Interviewer: How does a nanobody grip a surface where greasy side chains sit among exposed backbone groups, asparagines and acids? That is the problem posed by this site on the glycine cleavage system H protein from Flavobacteriaceae.

The target sequence is: MLQVPKNRYYTKDHLWLQKIGIYDFYVGITDFGQKELGTIDLIELTPKKKLLKEGTSWGVVYGINNILNLMTPFDCVILERNEELQKHITYINTAPYKYWFAILSSKIETASLLTYQEYKELTQ

The starting nanobody is: QVQLQESGGGLVQAGGSLRLSCAASGNSISDYVIGWYRQAPGKEREFVAAIKDDGSPVYADSVKGRFTISRDNAKNTVYLQMNSLKPEDTAVYYCASSNNGYWGQGTQVTVSS

Modelled complex:
């Protein structure tokens, strides 16, 4: 069964965002995204760039069934990358909403992101 | 919808070289991450190399320094240059595009000792 938690925002490119401060979000890949990938072999996050422009890639996830390009959801500052991801790669398949990839900061209005309902409709 | 066709496989002795091609039709490859995977008999498919939409490459540790991925946007084709081949590189090689989910028939690479 596909999980889509109600307390997060989503993008059409299979990211989830969880607000953790006034401008700050955890970001990771959705359950749909990890299922499309299958077993994940490698995660590559764009090195040390702090400023991200909407629509550009900030990383790539390579699974046995698919490649998921991590698209920047809005103009933002990347505050932190989860340096432990590669060591715990299998947990992304089993608990995708627990294991964040990065912390992003932006003054974006959350209304511009997909709700859980909109994301469920997109992936079905 | 991107359609991908692999070619360039064959039989080669250890230490030799081959160049694989991944020709795309339908859409331009410049908008996608294009990757190479391989699958040996009785083993799971594994990542080999990819070239990102910004042109930068990424390699699995097992092939770094020996394989080079490149793209030719005019021919809508991605290449995998495989040097210093080892028997462990024997596999069917597949190319795939980001978010597409399509896999071709692949191209067989056989490295004899």
């Amino acid at each position: 069964m596909l999980q889509v938690p109600k307390n997060r925002y989503y993008t059409k490119d299979h990211l989830w965002l969880q607000k953790i401060g006034i401008y700050d979000f955890y970001v990771g890949i959705t359950d749909f995204g990890q299922k499309e990938l299958g077993t994940i072999d490698l995660i590559e996050l764009t090195p040390k760039k702090k400023l991200l422009k909407e629509g550009t890639s900030w990383g790539v996830v390579y699974g046995i069934n698919n490649i998921l390009n991590l698209m920047t959801p809005f103009d933002c500052v990347i505050l932190e990358r989860n340096e432990e991801l590669q060591k715990h790669i299998t947990y992304i398949n089993t608990a995708p909403y627990k294991y964040w990839f990065a912390i992003l900061s932006s003054k974006i209005e959350t209304a511009s992101l997909l709700t859980y309902q909109e994301y469920k409709e997109l992936t079905q | 919808q991107v359609q991908l066709q692999e070619s360039g496989g064959g039989l080669v002795q250890a230490g030799g070289s081959l160049r694989l091609s991944c020709a795309a039709s339908g859409n331009s490859i410049s908008d996608y991450v294009i990757g190479w995977y391989r699958q040996a008999p009785g083993k799971e498919r594994e990542f080999v190399a990819a070239i990102k939409d910004d042109g930068s490459p990424v390699y699995a540790d097992s092939v770094k320094g020996r394989f080079t991925i490149s793209r030719d946007n005019a021919k809508n084709t991605v290449y995998l240059q495989m040097n210093s081949l080892k028997p462990e590189d024997t596999a069917v090689y597949y190319c795939a595009s980001s978010n597409n989910g399509y896999w071709g028939q692949g191209t067989q690479v056989t490295v004899s000792s």

Designer: It has to cover the nonpolar patches while giving the polar groups partners. All structures here are computed, and each effect on binding is a judgment from how a structure prediction model rates the interface, with nothing measured. Numbering runs sequentially along each chain, without an antibody scheme.

At the start, the binder's framework residues Y37, R45, F47 and W103 meet the target's stretch from Y62 to I67. The binder's V33 rests against the target's V60 and I67, and its K52 pairs with the target's E44.

Interviewer: The first mutation is N99M, in the binder's CDR3 loop. N99 makes a backbone-to-backbone hydrogen bond with the target's I67. Does the variant hold on as well as before?

Designer: No, it is predicted to hold on far less well, with no reliable placement on the target. Methionine keeps the same backbone atoms, so the small polar side chain may matter for the loop's shape.

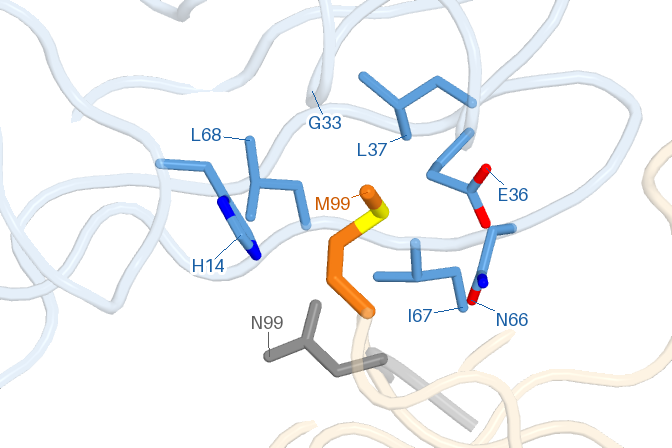
N99M near the target's N66, I67 and L68, with the old side chain gray, the new one orange and target residues blue. Dashes in these pictures mark polar contacts in a single prediction; some don't hold up in repeat predictions, and the text doesn't count them.

Interviewer: Is N99L, at that same backbone contact, likely to make the binder stickier?

Designer: No, likely much less sticky. Again no convincing complex emerges. Flexible or branched, a hydrophobic side chain seems a poor substitute for this amide.

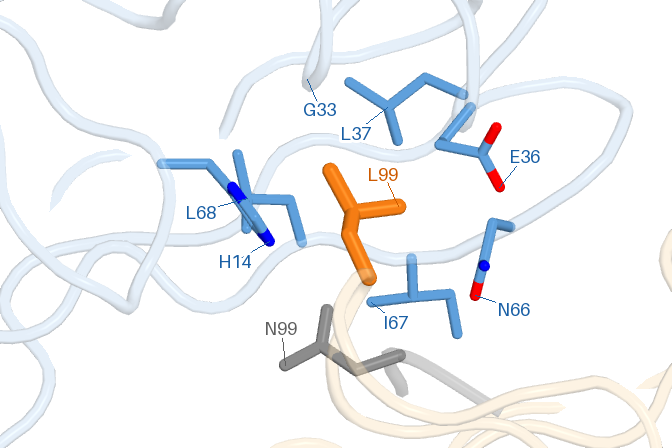
N99L near the target's N66, I67 and L68.

Interviewer: G101, also in CDR3, only grazes the target's N66. Would you keep G101D or drop it?

Designer: Drop it; predicted binding suffers, and the binder's position becomes uncertain. The loop may need glycine's backbone freedom.

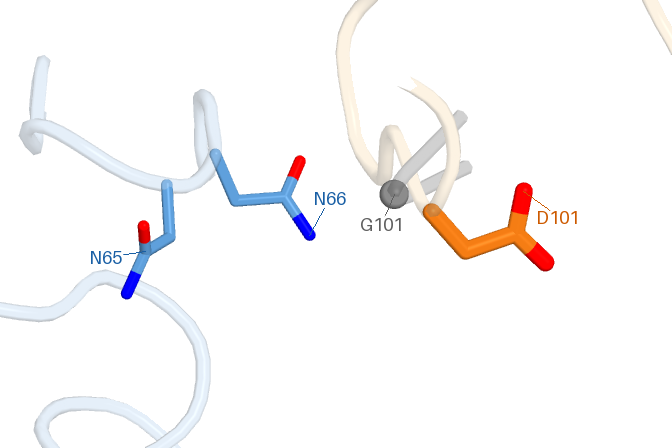
G101D beside the target's N65 and N66.

Interviewer: Its neighbor N100 also just brushes the target's N66. Would N100F be a step backward?

Designer: No, a predicted step forward, and it becomes the best design so far. The ring lies against the target's H14, F32, G33, E36, L37, N66 and L68, probably burying nonpolar surface that asparagine leaves unused. The binder's N99 gains a hydrogen bond to the target's D13, although its R45 loses those to the target's I64 and N65.

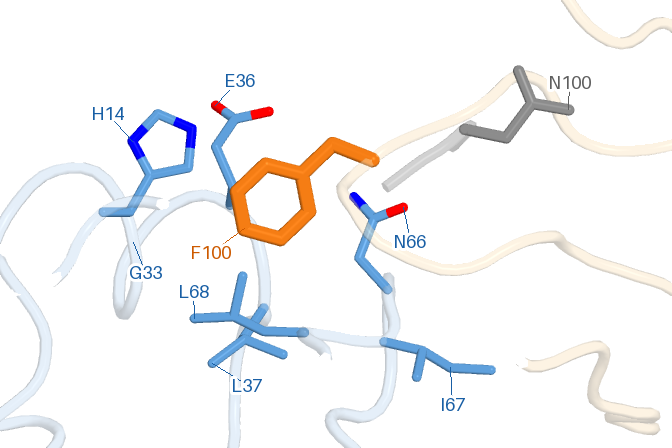
N100F among the target's H14, G33, E36, L37, N66 and L68.

Interviewer: With F100 in place, K52 in CDR2 forms a salt bridge with the target's E44 and leans on its V60. Would K52H strengthen the grip?

Designer: No, it weakens the modelled grip. Histidine hydrogen-bonds to the target's E44 and Y62, but it is shorter and mostly uncharged, so those bonds probably cannot replace the charge pair.

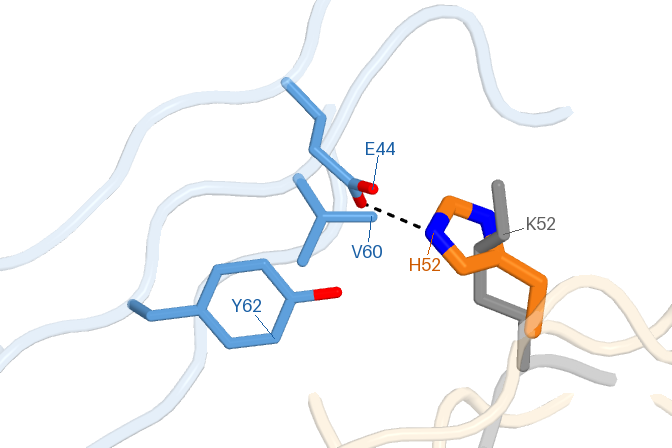
K52H with the target's E44, V60 and Y62.

Interviewer: G35, at the end of CDR1, has only a glancing contact with the target's I67. Say whether G35T raises binding.

Designer: It doesn't; it sharply lowers predicted binding and leaves no trustworthy arrangement of the pair. Threonine branches right beside the backbone, which may be awkward here.

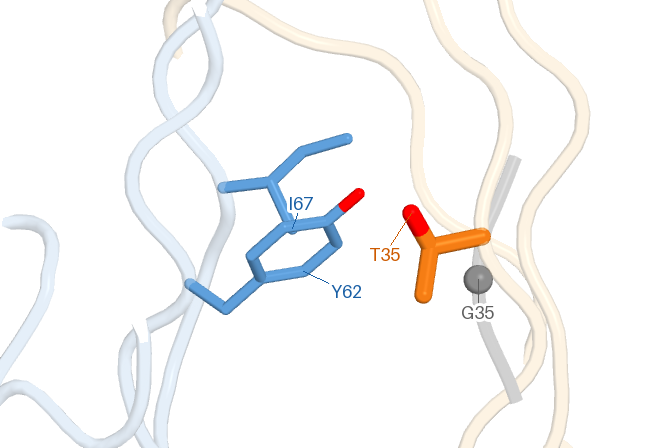
G35T near the target's Y62 and I67.

Interviewer: Next door, I34 hardly reaches the target's I67. Does the I34L variant hold on as well?

Designer: No, it holds on less well in the prediction. Leucine makes the same faint contact, so the interface doesn't explain the loss.

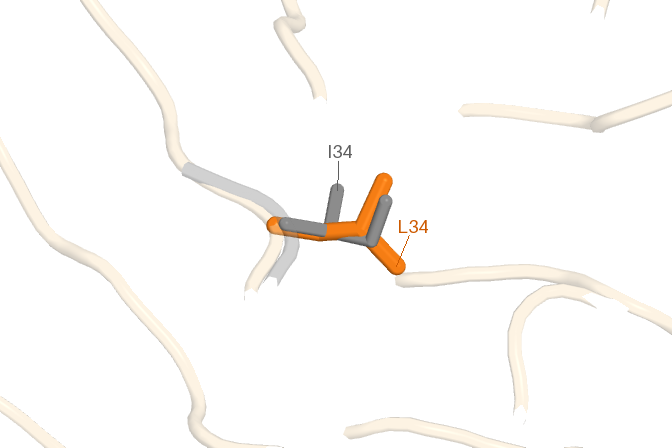
I34L, with no target residue close enough to be drawn.

Interviewer: S98 in CDR3 sits against the target's I67. Is S98R likely to make the binder stickier?

Designer: No, likely far less sticky, and the model cannot settle on a binding position. Arginine may simply be too large for a place so close to the target strand.

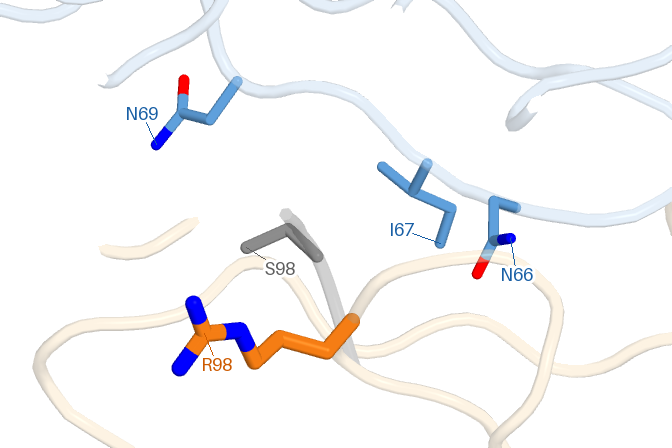
S98R laid onto the earlier design's pose, near the target's N66, I67 and N69.

Interviewer: Back to G101 and its light touch on the target's N66. Keep G101N or drop it?

Designer: Drop it; computed binding suffers badly. Asparagine finds no lasting partner, and the binder's Y37 loses its hydrogen bond to the backbone of the target's G63. Since this side chain is neutral, charge alone is unlikely to explain aspartate's result.

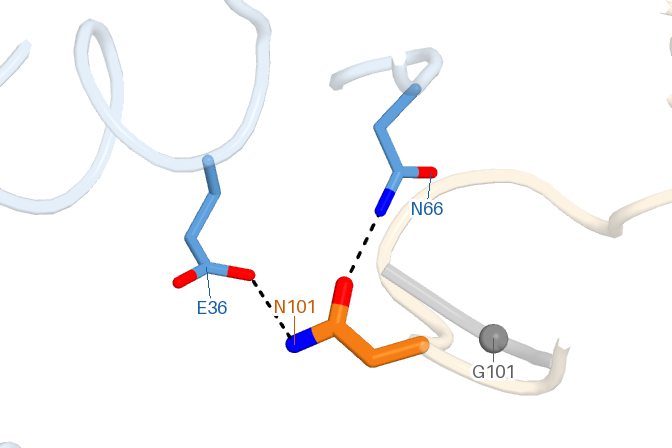
G101N near the target's E36 and N66.

Interviewer: Would G101L, replacing that same marginal contact, be a step backward?

Designer: Yes, predicted binding worsens, and leucine makes no consistent contact with the target. Acidic, neutral polar and nonpolar replacements all lose, which suggests that the loop benefits from glycine itself.

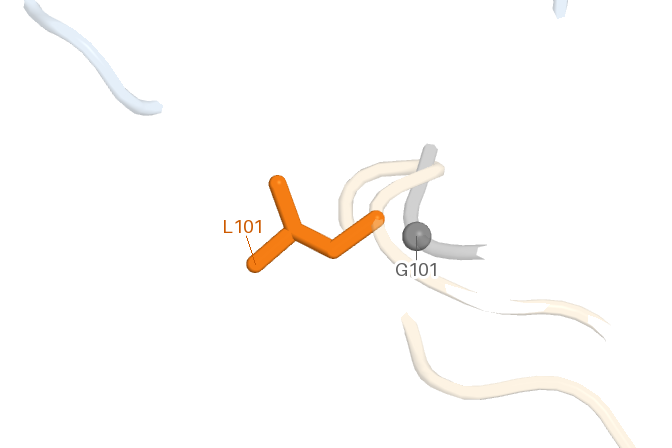
G101L with the old binder laid onto the new pose and no target residue close enough to be drawn.

Interviewer: G35 still just skims the target's I67. Would G35P strengthen the grip?

Designer: Yes, it strengthens predicted binding, so we carry P35 forward alongside F100. Proline nestles against the target's I67, and the binder shifts. Its Y32 now meets the target's N69 and M71, and its V33 trades a side-on contact with N69 for a backbone hydrogen bond. The binder's A50 loses its packing against the target's Y62, as does S98 against I67. The compact ring may fit where threonine doesn't, though the gain could also come from the new seating.

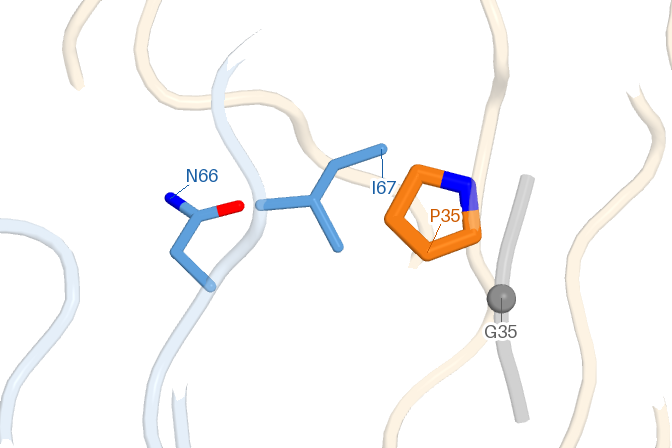
G35P beside the target's N66 and I67.

Interviewer: So Y32 in CDR1 now covers the target's N69 and M71. Say whether Y32N raises binding.

Designer: It doesn't; predicted binding falls steeply, with no dependable docking. A short amide probably cannot cover the surface that the aromatic ring does.

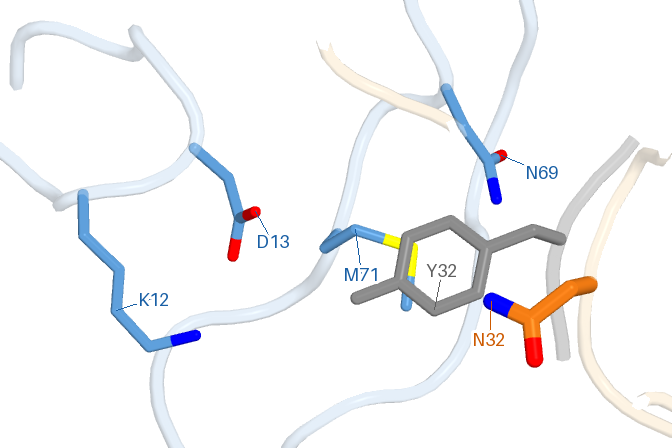
Y32N near the target's K12, D13, N69 and M71.

Interviewer: N99 now hydrogen-bonds to the target's D13 and N69, including N69's backbone, and rests against that asparagine. Does the N99D variant hold on as well?

Designer: No, it is expected to hold on far less well, and its placement is unresolved. Aspartate keeps the size but loses the amide's hydrogen-bond donor and would put a negative charge near the target's D13. Together with methionine and leucine, this points to a need for the neutral amide.

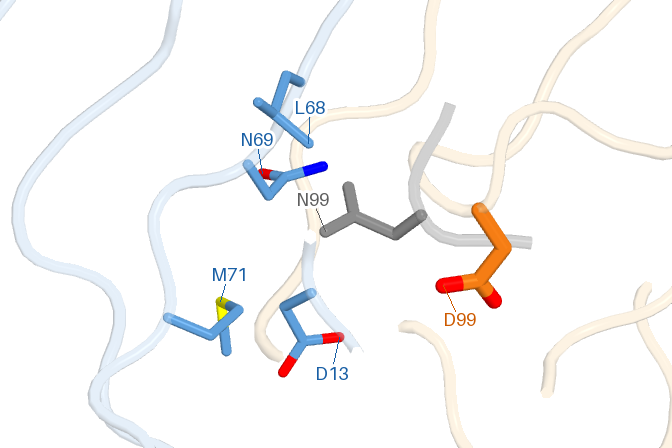
N99D near the target's D13, L68, N69 and M71.

Interviewer: Is Y32V, again replacing the ring over the target's N69 and M71, likely to make the binder stickier?

Designer: No, likely much less sticky, with no credible complex. Small side chains lose whether polar or greasy, so tyrosine's reach and broad face probably matter.

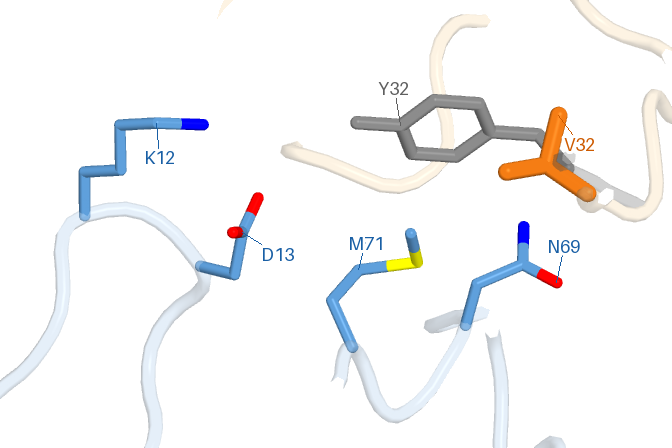
Y32V near the target's K12, D13, N69 and M71.

Interviewer: S97 in CDR3 hydrogen-bonds to the target's N69. Would you keep S97T or drop it?

Designer: Drop it; predicted binding suffers greatly, and the binder finds no firm seat. The hydroxyl survives, but the added methyl may crowd it or turn it away from its partner.

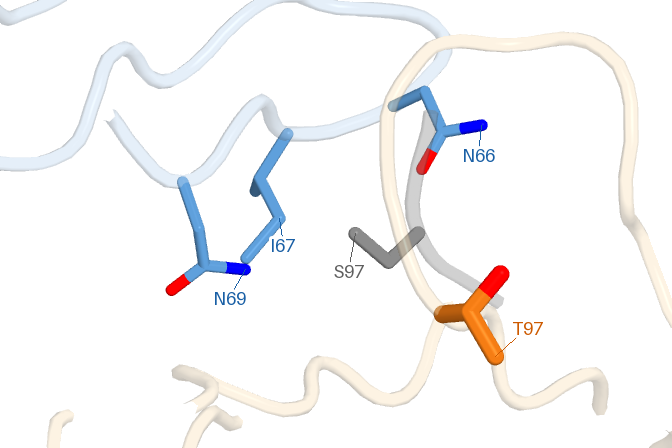
S97T laid onto the earlier design's pose, near the target's N66, I67 and N69.

Interviewer: P35 rests on the target's I67. Would P35I be a step backward?

Designer: Yes, modelled binding worsens a great deal, and the orientation is left in doubt. Isoleucine branches beside the backbone as threonine does, so proline's benefit probably comes from shape or rigidity more than greasiness.

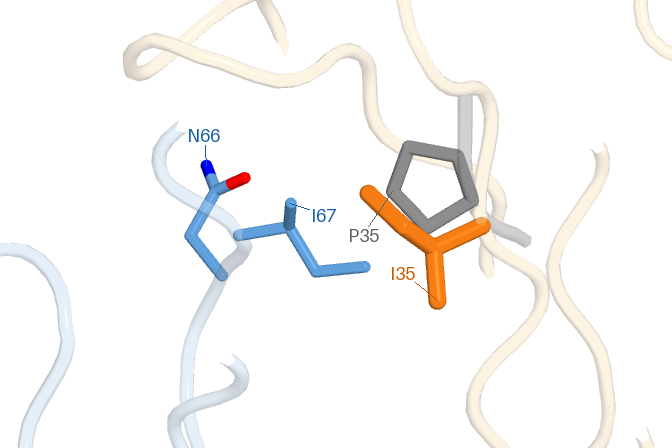
P35I beside the target's N66 and I67.

Interviewer: S98 now hydrogen-bonds to the target's N66 and to the backbone of I67, using both its side chain and its backbone, and it touches L68. Would S98V strengthen the grip?

Designer: No, it weakens the predicted grip. Valine keeps no stable contact, the binder's S97 loses its bond to the target's N69, and its W103 leaves N65. The binder's N99 gains contact with the target's L68, and its F100 with H14 and E36, but that evidently doesn't compensate. Taken with arginine, this suggests a need for a small hydroxyl-bearing residue.

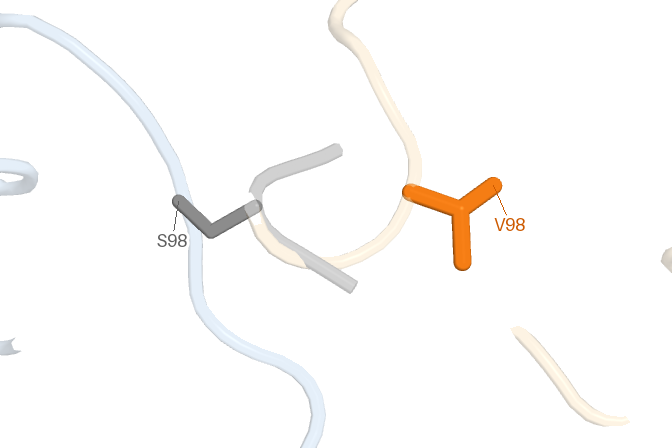
S98V with the old binder laid onto the new pose and no target residue close enough to be drawn.

Interviewer: V33 in CDR1 lies against the target's V60 and I67, with a backbone hydrogen bond to N69. Say whether V33T raises binding.

Designer: It does in the prediction, and T33 joins the best design so far. Threonine has nearly valine's shape and keeps all those contacts, while the binder's S98 loses a backbone hydrogen bond to the target's N66. The contacts don't account for the gain.

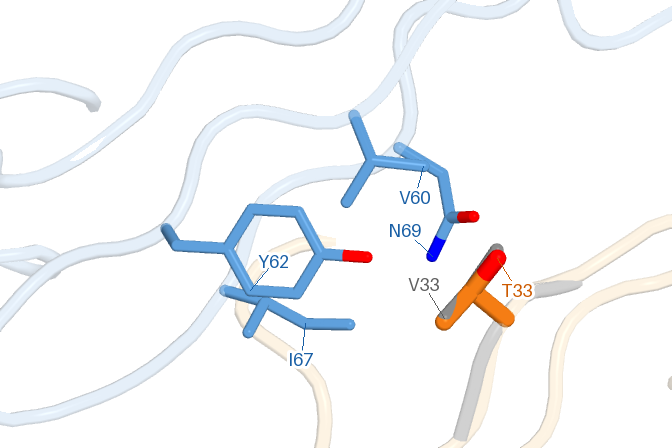
V33T with the target's V60, Y62, I67 and N69.

Interviewer: A96, at the base of CDR3, scarcely meets the target's N66. Does the A96Q variant hold on as well?

Designer: Yes, about as well by prediction. Glutamine makes the same slight contact and seems to add nothing, so alanine stays.

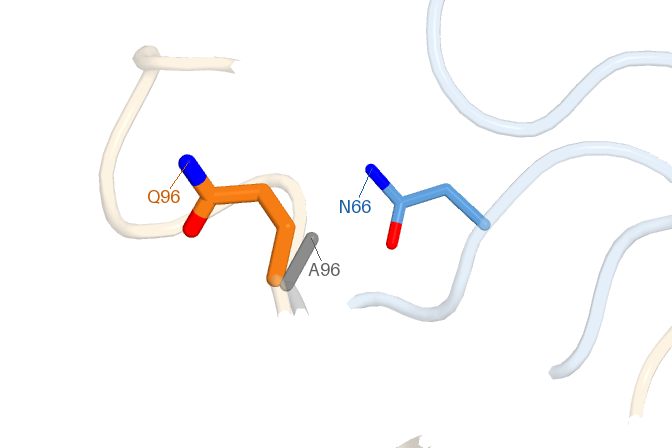
A96Q near the target's N66.

Interviewer: Which design comes out best overall?

Designer: The one carrying V33T, G35P and N100F. Its predicted binding is far better than the starting design's, and its interface is modelled with confidence.

Its sequence is: QVQLQESGGGLVQAGGSLRLSCAASGNSISDYTIPWYRQAPGKEREFVAAIKDDGSPVYADSVKGRFTISRDNAKNTVYLQMNSLKPEDTAVYYCASSNFGYWGQGTQVTVSS

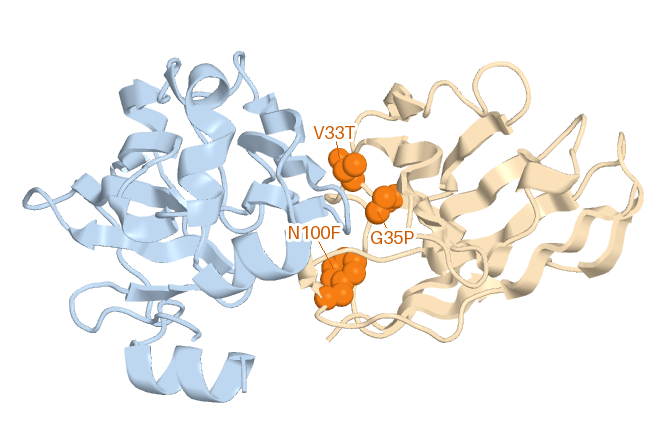
The whole final complex, with the target pale blue, the binder pale orange and side chains that differ from the start as orange spheres.

Interviewer: What does this target want from a binder?

Designer: The predictions favor a close fit along the target's stretch from Y62 to M71. Compact side chains, the binder's T33 and P35, cover the target's I67, while the broad Y32 covers N69 and M71. In CDR3, small neutral polar residues supply hydrogen bonds: S97 to the target's N69, S98 to N66 and the I67 backbone, and N99 to D13 and N69. The binder's K52 offers a positive charge to the target's E44. Framework residues Y37, R45, F47 and W103 complete the interface, though none is varied here.

The predictions also favor phenylalanine at binder position 100, although it is not among the final model's main contacts, and they favor keeping I34 and G101. They argue against branching at 35, shrinking Y32, enlarging either serine, giving up the charge at 52, or making position 99 greasy or acidic.